# Designing an antibody Fv against a STAS domain

Our target is a STAS domain-containing protein from Planctomycetota.

Target sequence: MPLNTWSDDILIAELSDEPMFSEDMDGLLQRLEESVKSEESIPNIIVDLKSVATVNSSNLGALLKLRTTLGQNDRRILICSVSDGVWTALLATGLDRVFAFSEDVTTALAMLQLEG

Starting Fv, with each chain numbered sequentially: VH: QVQLQESGPGLVKPSETLSLTCTVSGGSSSLSGYAWGWIRQPPGKGLEWIGSIYSDGFALYNPSLKSRVTISVDTSKNQFSLKMNSMTAADTAVYYCAREPVGSRGSSSRPGDGFIDYWGQGTLVTVSS VL: QSALTQPPSVSGAPGQRVAISCTGSSAGNVAIDSLHWYQQLPRTAPKLLIYGSKKRPSGVPDRFSGSQSGTSASLVITGLQPEDEADYFCQSFDVSLKSTVFGTGTKVTVL

The two are predicted to dock like this:
């Protein structure tokens, strides 16, 4: 799984098109659920979609579950490097009003450090 | 400071079509970066979302109203409009236009939490035979 | 019955604390994990009071606060004042309906 622990407080998840998207998201969600059960610290997560050309409804559902899990633990999700195809899917579902975005990972890192 | 102003007729006959326009003024930005909504409130009752439109013309609608509602946008005039067919007495309400911050894929300045930051004053529309 | 549920009314004397609940009607597949609150004074348009469950826009007094746990949220008014007499609505976005949804509304009466 292409995870980068940038600090104790921030995790960068680099996703790819299917089938890796679903596999990596399942692993990430399972890791977070285990951390919650163990009362370990939960990072803020930057989701890097640089290598993702399209998403399906299951992929969007996984991102929503990630957002919910992080929000319940006072942590944030930021989605960055969104392609035209992914953006179209977000608009069609209204999820552009649900998620926070930034241009790239560098901008997302700066935003999280200023907030917190 | 952005301002939203509804305009249109206050009286509509049953079975006819309501047409309202919201004019957006003030502020330094165009319609981009926001969704633009219509909400109504029957006298003494709660709020009902009708639909919202983006500056590129993509729209979302309340499923219970979708068959008779069209929302449109004119970015050159900083306006968006509501058309609602087949009006009945049950459609008597105050109609509000609204601005809704949404996420922009290239900007971190406005998180898309799906709230309404500015409302118009509202305009009463009465459906009377 | 698809709306966010609020008590129809709450009341308090000046200086007291009142709380307004907002509860989603369906299990956790609704994106109501960030709830917003609007104050509607008599015969006026609604005004944003709280967004993102707990953030106050500029100009909203700190006696208004919000919290959220799961699909349930609460708006609290401490130090209740006569000008707080209004209708209060919660709001979220329901992903399955692709719709903005408002709560049923709560009338706050100052005794």
């Amino acid at each position: 799984m292409p995870l980068n622990t940038w600090s104790d407080d921030i995790l960068i998840a680099e996703l790819s098109d299917e089938p890796m998207f679903s596999e990596d998201m399942d692993g990430l969600l399972q890791r977070l659920e285990e951390s919650v059960k163990s009362e370990e610290s939960i990072p803020n997560i930057i989701v890097d979609l640089k290598s993702v050309a399209t998403v399906n409804s299951s992929n969007l559902g996984a991102l929503l579950k990630l957002r919910t899990t992080l929000g319940q633990n006072d942590r944030r999700i930021l989605i960055c490097s969104v392609s035209d195809g992914v953006w179209t899917a977000l608009l069609a579902t209204g999820l552009d009003r649900v998620f926070a975005f930034s241009e790239d990972v560098t901008t997302a890192l700066a935003m999280l450090q200023l907030e917190g | 400071q952005v301002q939203l102003q509804e305009s249109g007729p206050g009286l509509v006959k049953p079975s006819e079509t309501l047409s309202l326009t919201c004019t957006v003024s003030g502020g330094s930005s165009s319609l981009s970066g926001y969704a633009w909504g219509w909400i109504r409130q029957p006298p003494g009752k709660g709020l009902e979302w009708i639909g919202s439109i983006y500056s590129d013309g993509f729209a979302l609608y309340n499923p219970s109203l979708k068959s008779r509602v069209t929302i449109s946008v004119d970015t050159s005039k900083n306006q968006f409009s509501l058309k609602m067919n087949s009006m009945t007495a049950a459609d008597t309400a105050v109609y509000y236009c609204a601005r809704e911050p949404v996420g922009s894929r290239g900007s971190s300045s406005r998180p898309g939490d799906g709230f309404i930051d500015y409302w118009g004053q509202g305009t009463l529309v009465t459906v009377s035979s | 019955q698809s709306a966010l549920t609020q008590p129809p009314s709450v009341s308090g004397a000046p200086g007291q604390r009142v709380a307004i609940s907002c509860t989603g009607s369906s299990a956790g597949n609704v994106a109501i994990d960030s709830l917003h609150w609007y104050q509607q004074l008599p015969r006026t348009a609604p005004k944003l009071l709280i967004y993102g469950s707990k953030k106050r826009p500029s100009g909203v007094p700190d006696r208004f606060s919000g919290s959220q746990s799961g699909t349930s949220a609460s708006l609290v008014i401490t130090g209740l004042q006569p000008e707080d007499e209004a209708d209060y609505f919660c709001q979220s976005f329901d992903v399955s309906l692709k719709s903005t949804v408002f709560g049923t509304g709560t009338k706050v009466t100052v005794l």

Every structure and binding effect here is a computed estimate, still to be confirmed by experiment.

## The heavy-chain loops and their light-chain neighbours

We begin with heavy-chain D56->N/D113->K. D56, in CDR-H2, grazes target L91, while D113, in CDR-H3, forms a backbone hydrogen bond with target R97. Owing to these edits, the complex is predicted to strengthen, so we carry both forward. N56 still grazes L91, K113 only brushes R97, and heavy-chain F58 now rests against target T88. Shedding negative charge near the target's acidic residues may help, but the contacts offer no clear explanation.

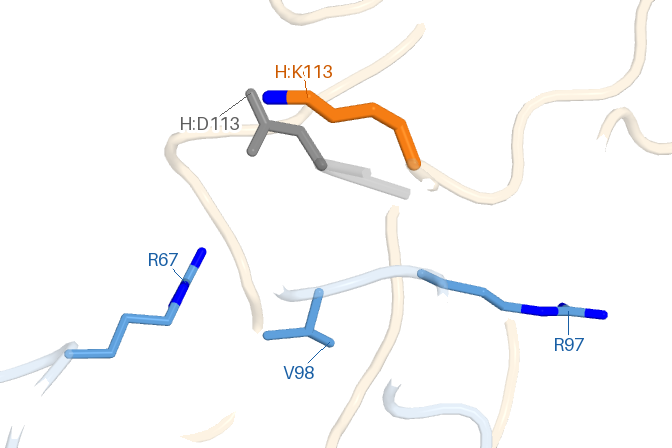
Heavy-chain D113->K near target R67, R97 and V98, with the old side chain gray, the new one orange and the target blue. Only one of the repeated predictions is pictured each time, with dashes for its possible hydrogen bonds; the text follows the consensus of the predictions, so the two can differ.

Next comes heavy-chain F58->Y/R105->S. F58 sits on target T88. R105 hydrogen-bonds to the backbone of target V82 and S83, packs against V82, D84 and W87, and forms a salt bridge with D84. Scored against the target, this variant shows a large loss in predicted affinity. Y58 lies on A92, and S105 still reaches D84 and W87, but the backbone bonds and salt bridge vanish, as does the salt bridge from light-chain D33 to target R67. Serine probably lacks the length and charge this site needs, though the tyrosine may share the blame.

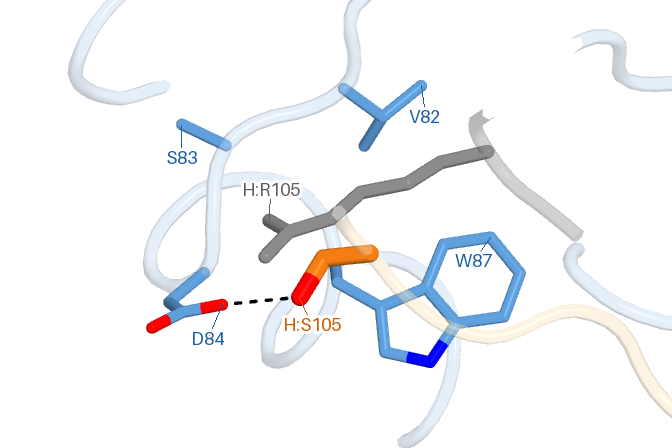
Heavy-chain R105->S beside target V82, S83, D84 and W87, with the old binder laid onto the new pose.

Now take heavy-chain G103->P/S107->D with light-chain D33->Y. G103 and S107 lightly touch target W87 and E103, respectively, and D33 pairs with target R67. With these edits on the binder, predicted binding is sharply down against the best design so far. No reliable bound arrangement emerges. Proline could constrain the loop, aspartate could repel E103, and tyrosine cannot form the salt bridge; we cannot separate these possibilities.

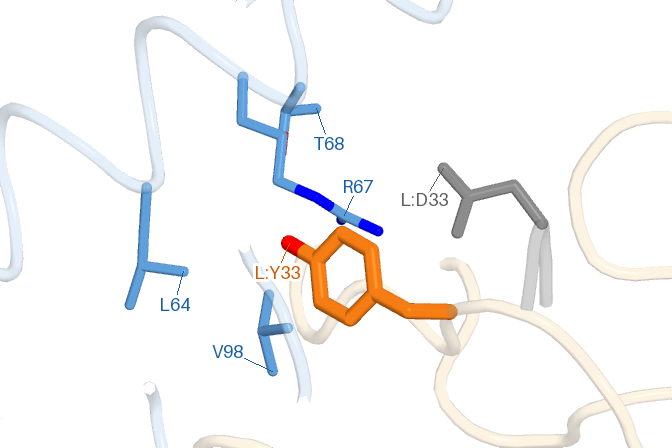
Light-chain D33->Y near target L64, R67, T68 and V98, with the variant laid onto the earlier design's pose.

The next step combines heavy-chain S52->L, at a residue just touching target R97, with light-chain K98->E, at one leaning on target T93. This mutant should bind less avidly than the best design so far. Both new residues keep those contacts, but light-chain T100 loses its hydrogen bond to R97. Leucine may crowd the arginine's surroundings, or the charge reversal may be unfavorable.

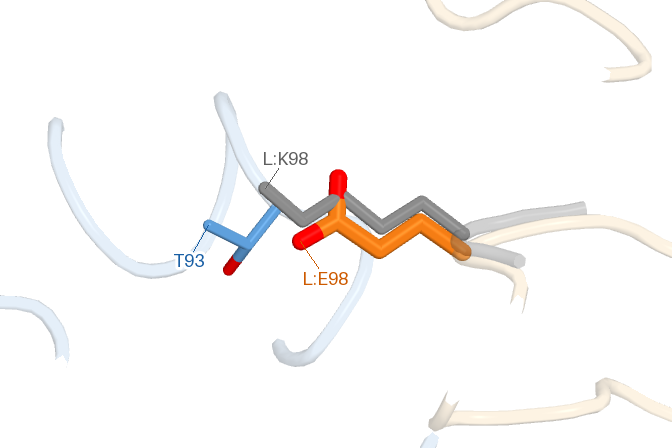
Light-chain K98->E beside target T93.

We turn to heavy-chain G106->R/S109->N with light-chain F93->V. G106 skims target S102 and E103, S109 hydrogen-bonds to the backbone of target F101, and F93 covers target G94, R97 and V98. What this variant does to predicted binding is reduce it greatly. Its placement on the target is uncertain. Valine may leave a gap where the aromatic ring lay, although the loop edits could also be responsible.

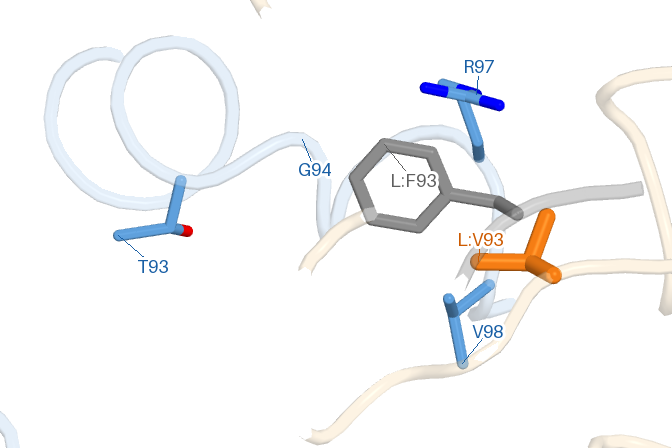
Light-chain F93->V near target T93, G94, R97 and V98.

## CDR-H3 and the target's V82 to E103 surface

Heavy-chain G103->K/R105->L/P111->K changes three positions in one loop. G103 grazes target W87, R105 holds the target's V82 to W87 patch, and P111 rests on target A100. Built from the best design so far, this is predicted to be by far the weaker binder. We get no dependable complex to inspect. Leucine cannot make arginine's polar contacts, and replacing both a glycine and a proline may reshape the loop.

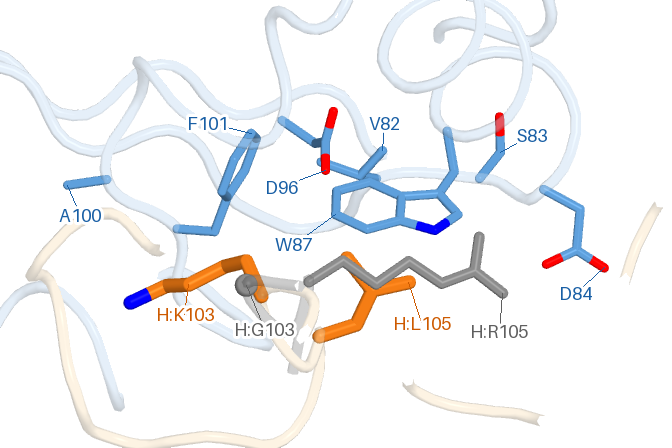
Heavy-chain R105->L and G103->K near target V82, S83, D84, W87, D96, A100 and F101.

Consider heavy-chain R105->H with light-chain K98->N. The arginine pairs with target D84 and bonds to the nearby backbone, while the lysine lies against target T93. Owing to this pair, the modelled complex weakens greatly. Again there is no trustworthy pose. Histidine is shorter than arginine and mostly neutral, so it probably cannot do the same job. Serine, leucine and histidine all point toward keeping R105, although none is tested alone.

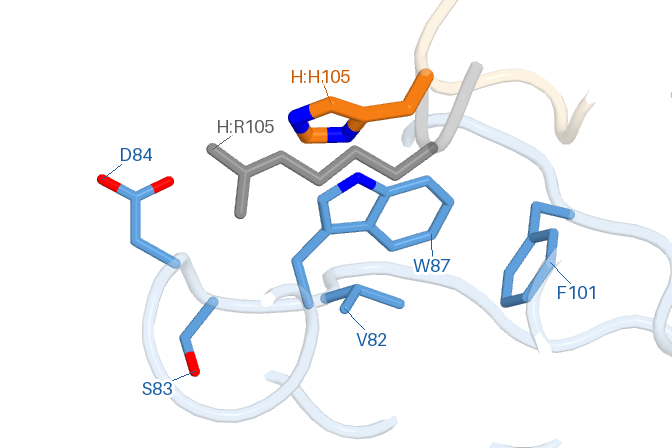
Heavy-chain R105->H near target V82, S83, D84, W87 and F101.

Next we have heavy-chain G106->E with light-chain P57->A/K98->R. G106 skims target S102 and E103, P57 has no lasting target contact, and K98 meets target T93. Scored against the target, the variant shows essentially no change in predicted affinity, and we leave it aside. E106 only grazes E103, A57 stays clear of the target, and R98 keeps the T93 contact. The glutamate probably engages too little for its like charge to matter.

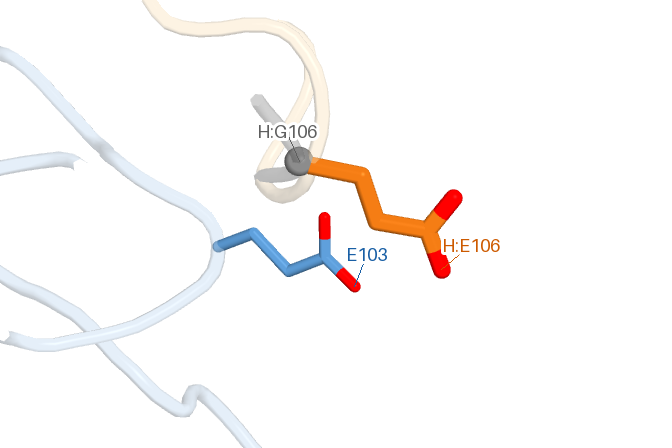
Heavy-chain G106->E beside target E103.

Here is a single edit, heavy-chain R110->L, at a CDR-H3 residue with no steady hold on the target. With it on the binder, predicted binding is far below that of the best design so far. The variant finds no convincing pose, and the contacts do not tell us why.

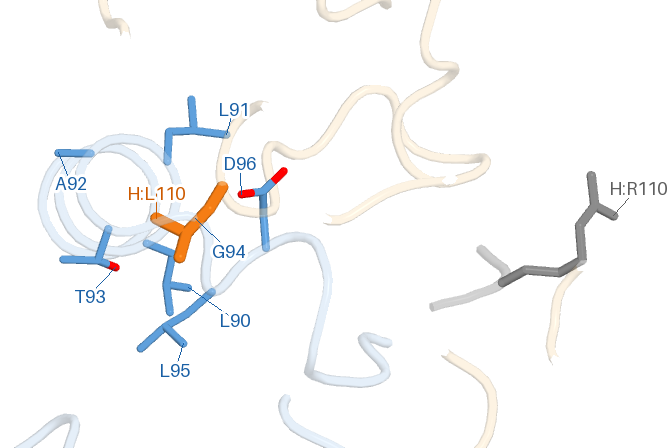
Heavy-chain R110->L with target L90 through D96, the variant laid onto the earlier design's pose.

Now try heavy-chain G106->R/P111->R, where the glycine brushes target S102 and E103 and the proline sits on target A100. This mutant should bind about as well as the best design so far, which we retain. R106 packs against E103, R111 loses steady contact, and heavy-chain K113 gains hydrogen bonds to the backbone of target D96 and F99. Gains and losses may cancel. The result also suggests that G106->R alone does not explain the earlier loss alongside F93->V and S109->N.

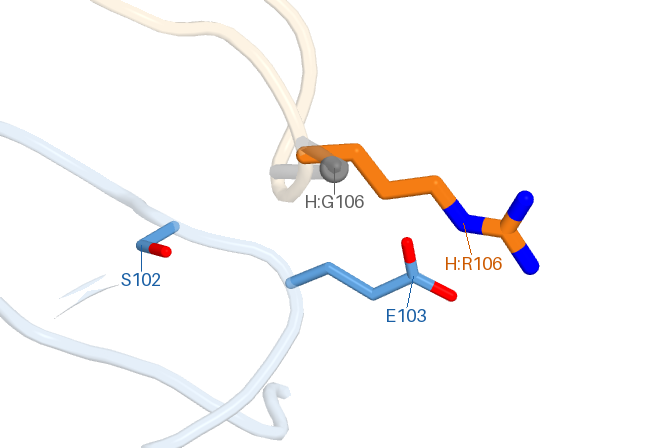
Heavy-chain G106->R beside target S102 and E103.

## CDR-H2 and the middle of CDR-H3

Heavy-chain F58->I replaces the ring that rests on target T88. What this edit does to predicted binding is improve it, and we carry it forward. I58 packs against target L91 and A92. Since the edit stands alone, we can credit it directly: a compact, branched hydrocarbon seems to fit this nonpolar helix surface better than a ring does.

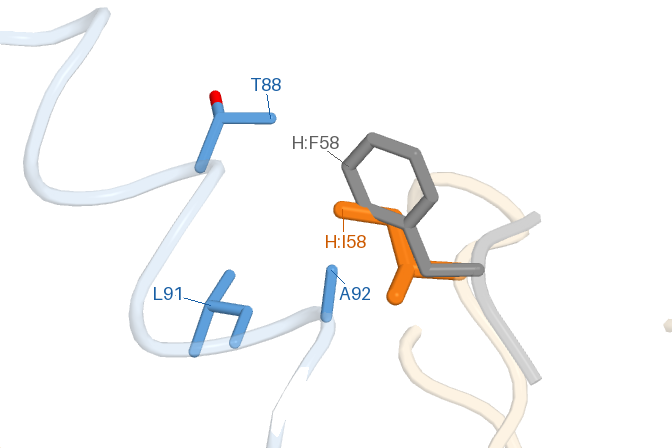
Heavy-chain F58->I beside target T88, L91 and A92.

Heavy-chain S107->G removes a side chain at a position that now just reaches target F101. Built from the best design so far, the variant is predicted to be neither stronger nor weaker, so serine stays. G107 brushes F101 and S102. Heavy-chain P111 loses its packing on target A100, while heavy-chain R110 is no longer close to the like-charged target R76. These shifts may offset each other.

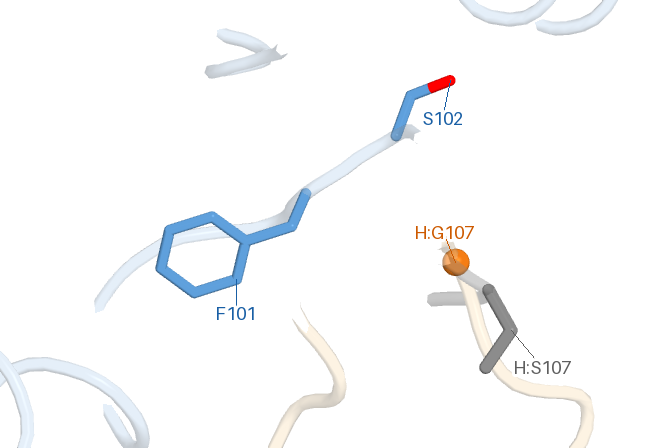
Heavy-chain S107->G beside target F101 and S102.

## The light chain around target V98

We move to light-chain S34->L/V95->T/K98->R. S34 makes no regular target contact, V95 lies against target L64, L95 and V98, and K98 against target T93. Owing to these edits, the complex is predicted to strengthen, and all three are kept. T95 and R98 preserve the old contacts, while L34 adds packing on V98. That new hydrophobic contact is a plausible cause, though no variant isolates it.

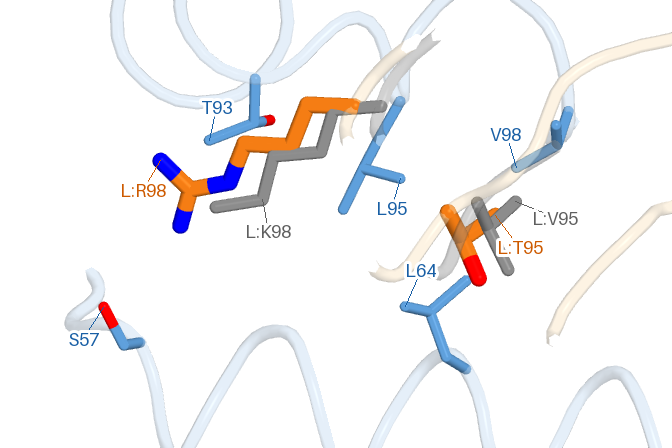
Light-chain V95->T and K98->R near target S57, L64, T93, L95 and V98.

Then comes light-chain A31->V/S53->I. A31 grazes target R67 and V98, and S53 has no consistent partner on the target. Scored against the target, this variant gains predicted affinity and becomes the best design so far. V31 packs on V98, light-chain F93 gives up its own contact there, and I53 stays off the target. Valine probably fills the space beside V98 better than alanine, but an indirect contribution from I53 remains possible.

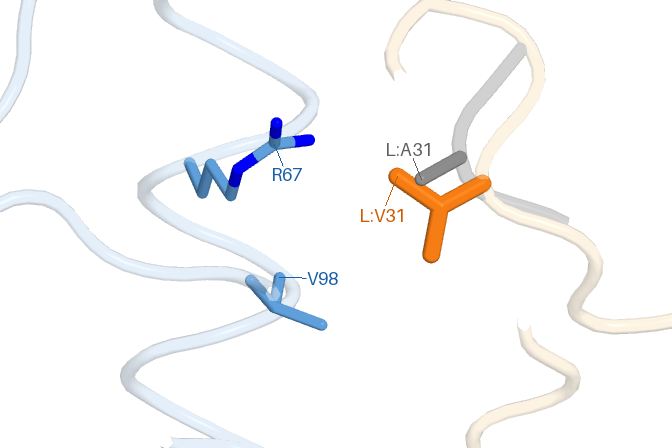
Light-chain A31->V beside target R67 and V98.

## The centre and rim of the interface

Consider heavy-chain Y54->H/S108->T. Y54 packs on target L91 and D96 and hydrogen-bonds to D96 and R97. S108 makes a backbone hydrogen bond with target F101 and leans on target M111. With these edits on the binder, predicted binding is about flat, so we do not adopt them. H54 keeps only L91, and T108 loses steady contact. Meanwhile heavy-chain S52 bonds to R97 and light-chain F93 regains target V98, which may compensate.

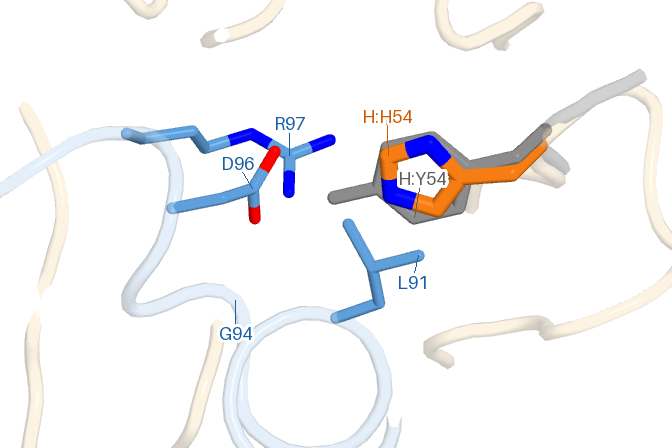
Heavy-chain Y54->H near target L91, G94, D96 and R97.

We revisit heavy-chain R110->L, now with light-chain G28->S; neither original residue touches the target consistently. This mutant should bind much as the best design so far does, and it is set aside. L110 grazes target E115, and S28 stays clear. The earlier large loss from R110->L does not recur, so its effect may depend on the surrounding sequence, or that prediction may have been fragile.

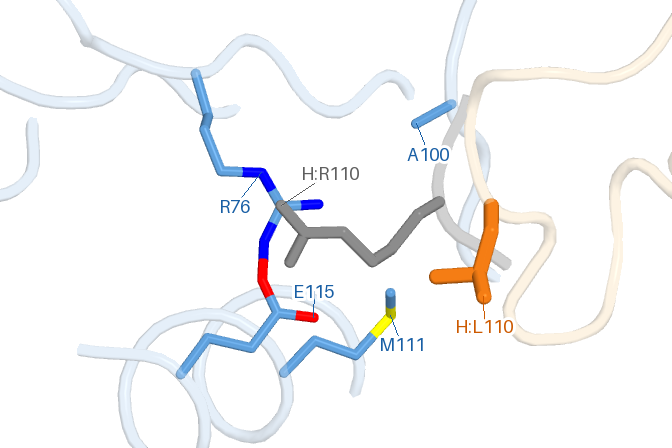
Heavy-chain R110->L near target R76, A100, M111 and E115.

Now take heavy-chain S109->D with light-chain L34->W. S109 brushes target A100 and F101, and L34 packs on target V98. What this variant does to predicted binding is reduce it. W34 keeps the packing and even adds a hydrogen bond to the V98 backbone, while D109 only grazes F101. Tryptophan may be too bulky, or aspartate may sit poorly beside nonpolar residues.

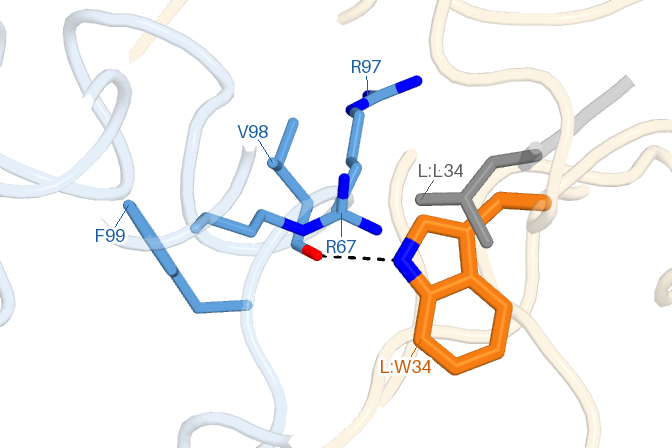
Light-chain L34->W near target R67, R97, V98 and F99.

## The interface as a whole

The best design overall carries heavy-chain D56->N/F58->I/D113->K and light-chain A31->V/S34->L/S53->I/V95->T/K98->R. It is predicted to bind far better than the start, with a confidently modelled interface.

Its sequence is: VH: QVQLQESGPGLVKPSETLSLTCTVSGGSSSLSGYAWGWIRQPPGKGLEWIGSIYSNGIALYNPSLKSRVTISVDTSKNQFSLKMNSMTAADTAVYYCAREPVGSRGSSSRPGKGFIDYWGQGTLVTVSS VL: QSALTQPPSVSGAPGQRVAISCTGSSAGNVVIDLLHWYQQLPRTAPKLLIYGIKKRPSGVPDRFSGSQSGTSASLVITGLQPEDEADYFCQSFDTSLRSTVFGTGTKVTVL

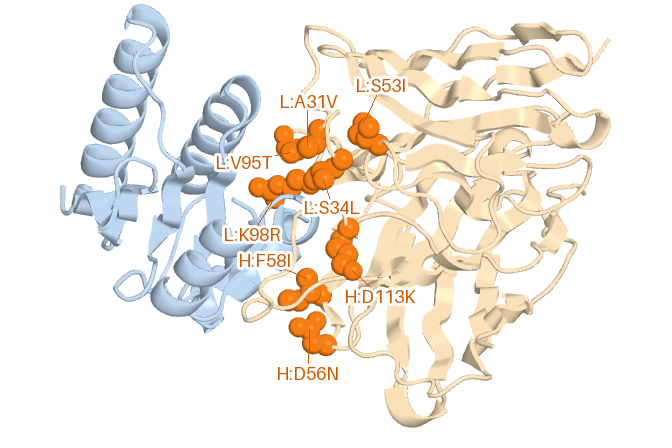
The whole final complex, with the target pale blue, the binder pale orange and side chains that differ from the start as orange spheres.

So what does this target want? The predictions favor moderately sized hydrophobic side chains on its nonpolar patches: heavy-chain I58 on target L91 and A92, and probably light-chain V31 and L34 around target V98. Heavy-chain L60 covers target A92 to G94, light-chain F93 lies over target G94 and R97, and light-chain T95 meets target L64 and L95.

Around that packing, the predictions favor keeping the charged partners: heavy-chain R105 for target D84, heavy-chain E100 for target R97, and light-chain D33 for target R67. Light-chain position 98 accepts lysine or arginine against target T93. Heavy-chain Y54 and S108 supply hydrogen bonds but appear replaceable, and heavy-chain positions 106 and 107 allow some variation.

The predictions argue most consistently against replacing heavy-chain R105. With less certainty, because the edits come in groups, they also disfavor replacing heavy-chain G103 or S109, shrinking light-chain F93, removing the charge of light-chain D33, and putting tryptophan at light-chain position 34 or an acidic or neutral residue at light-chain position 98.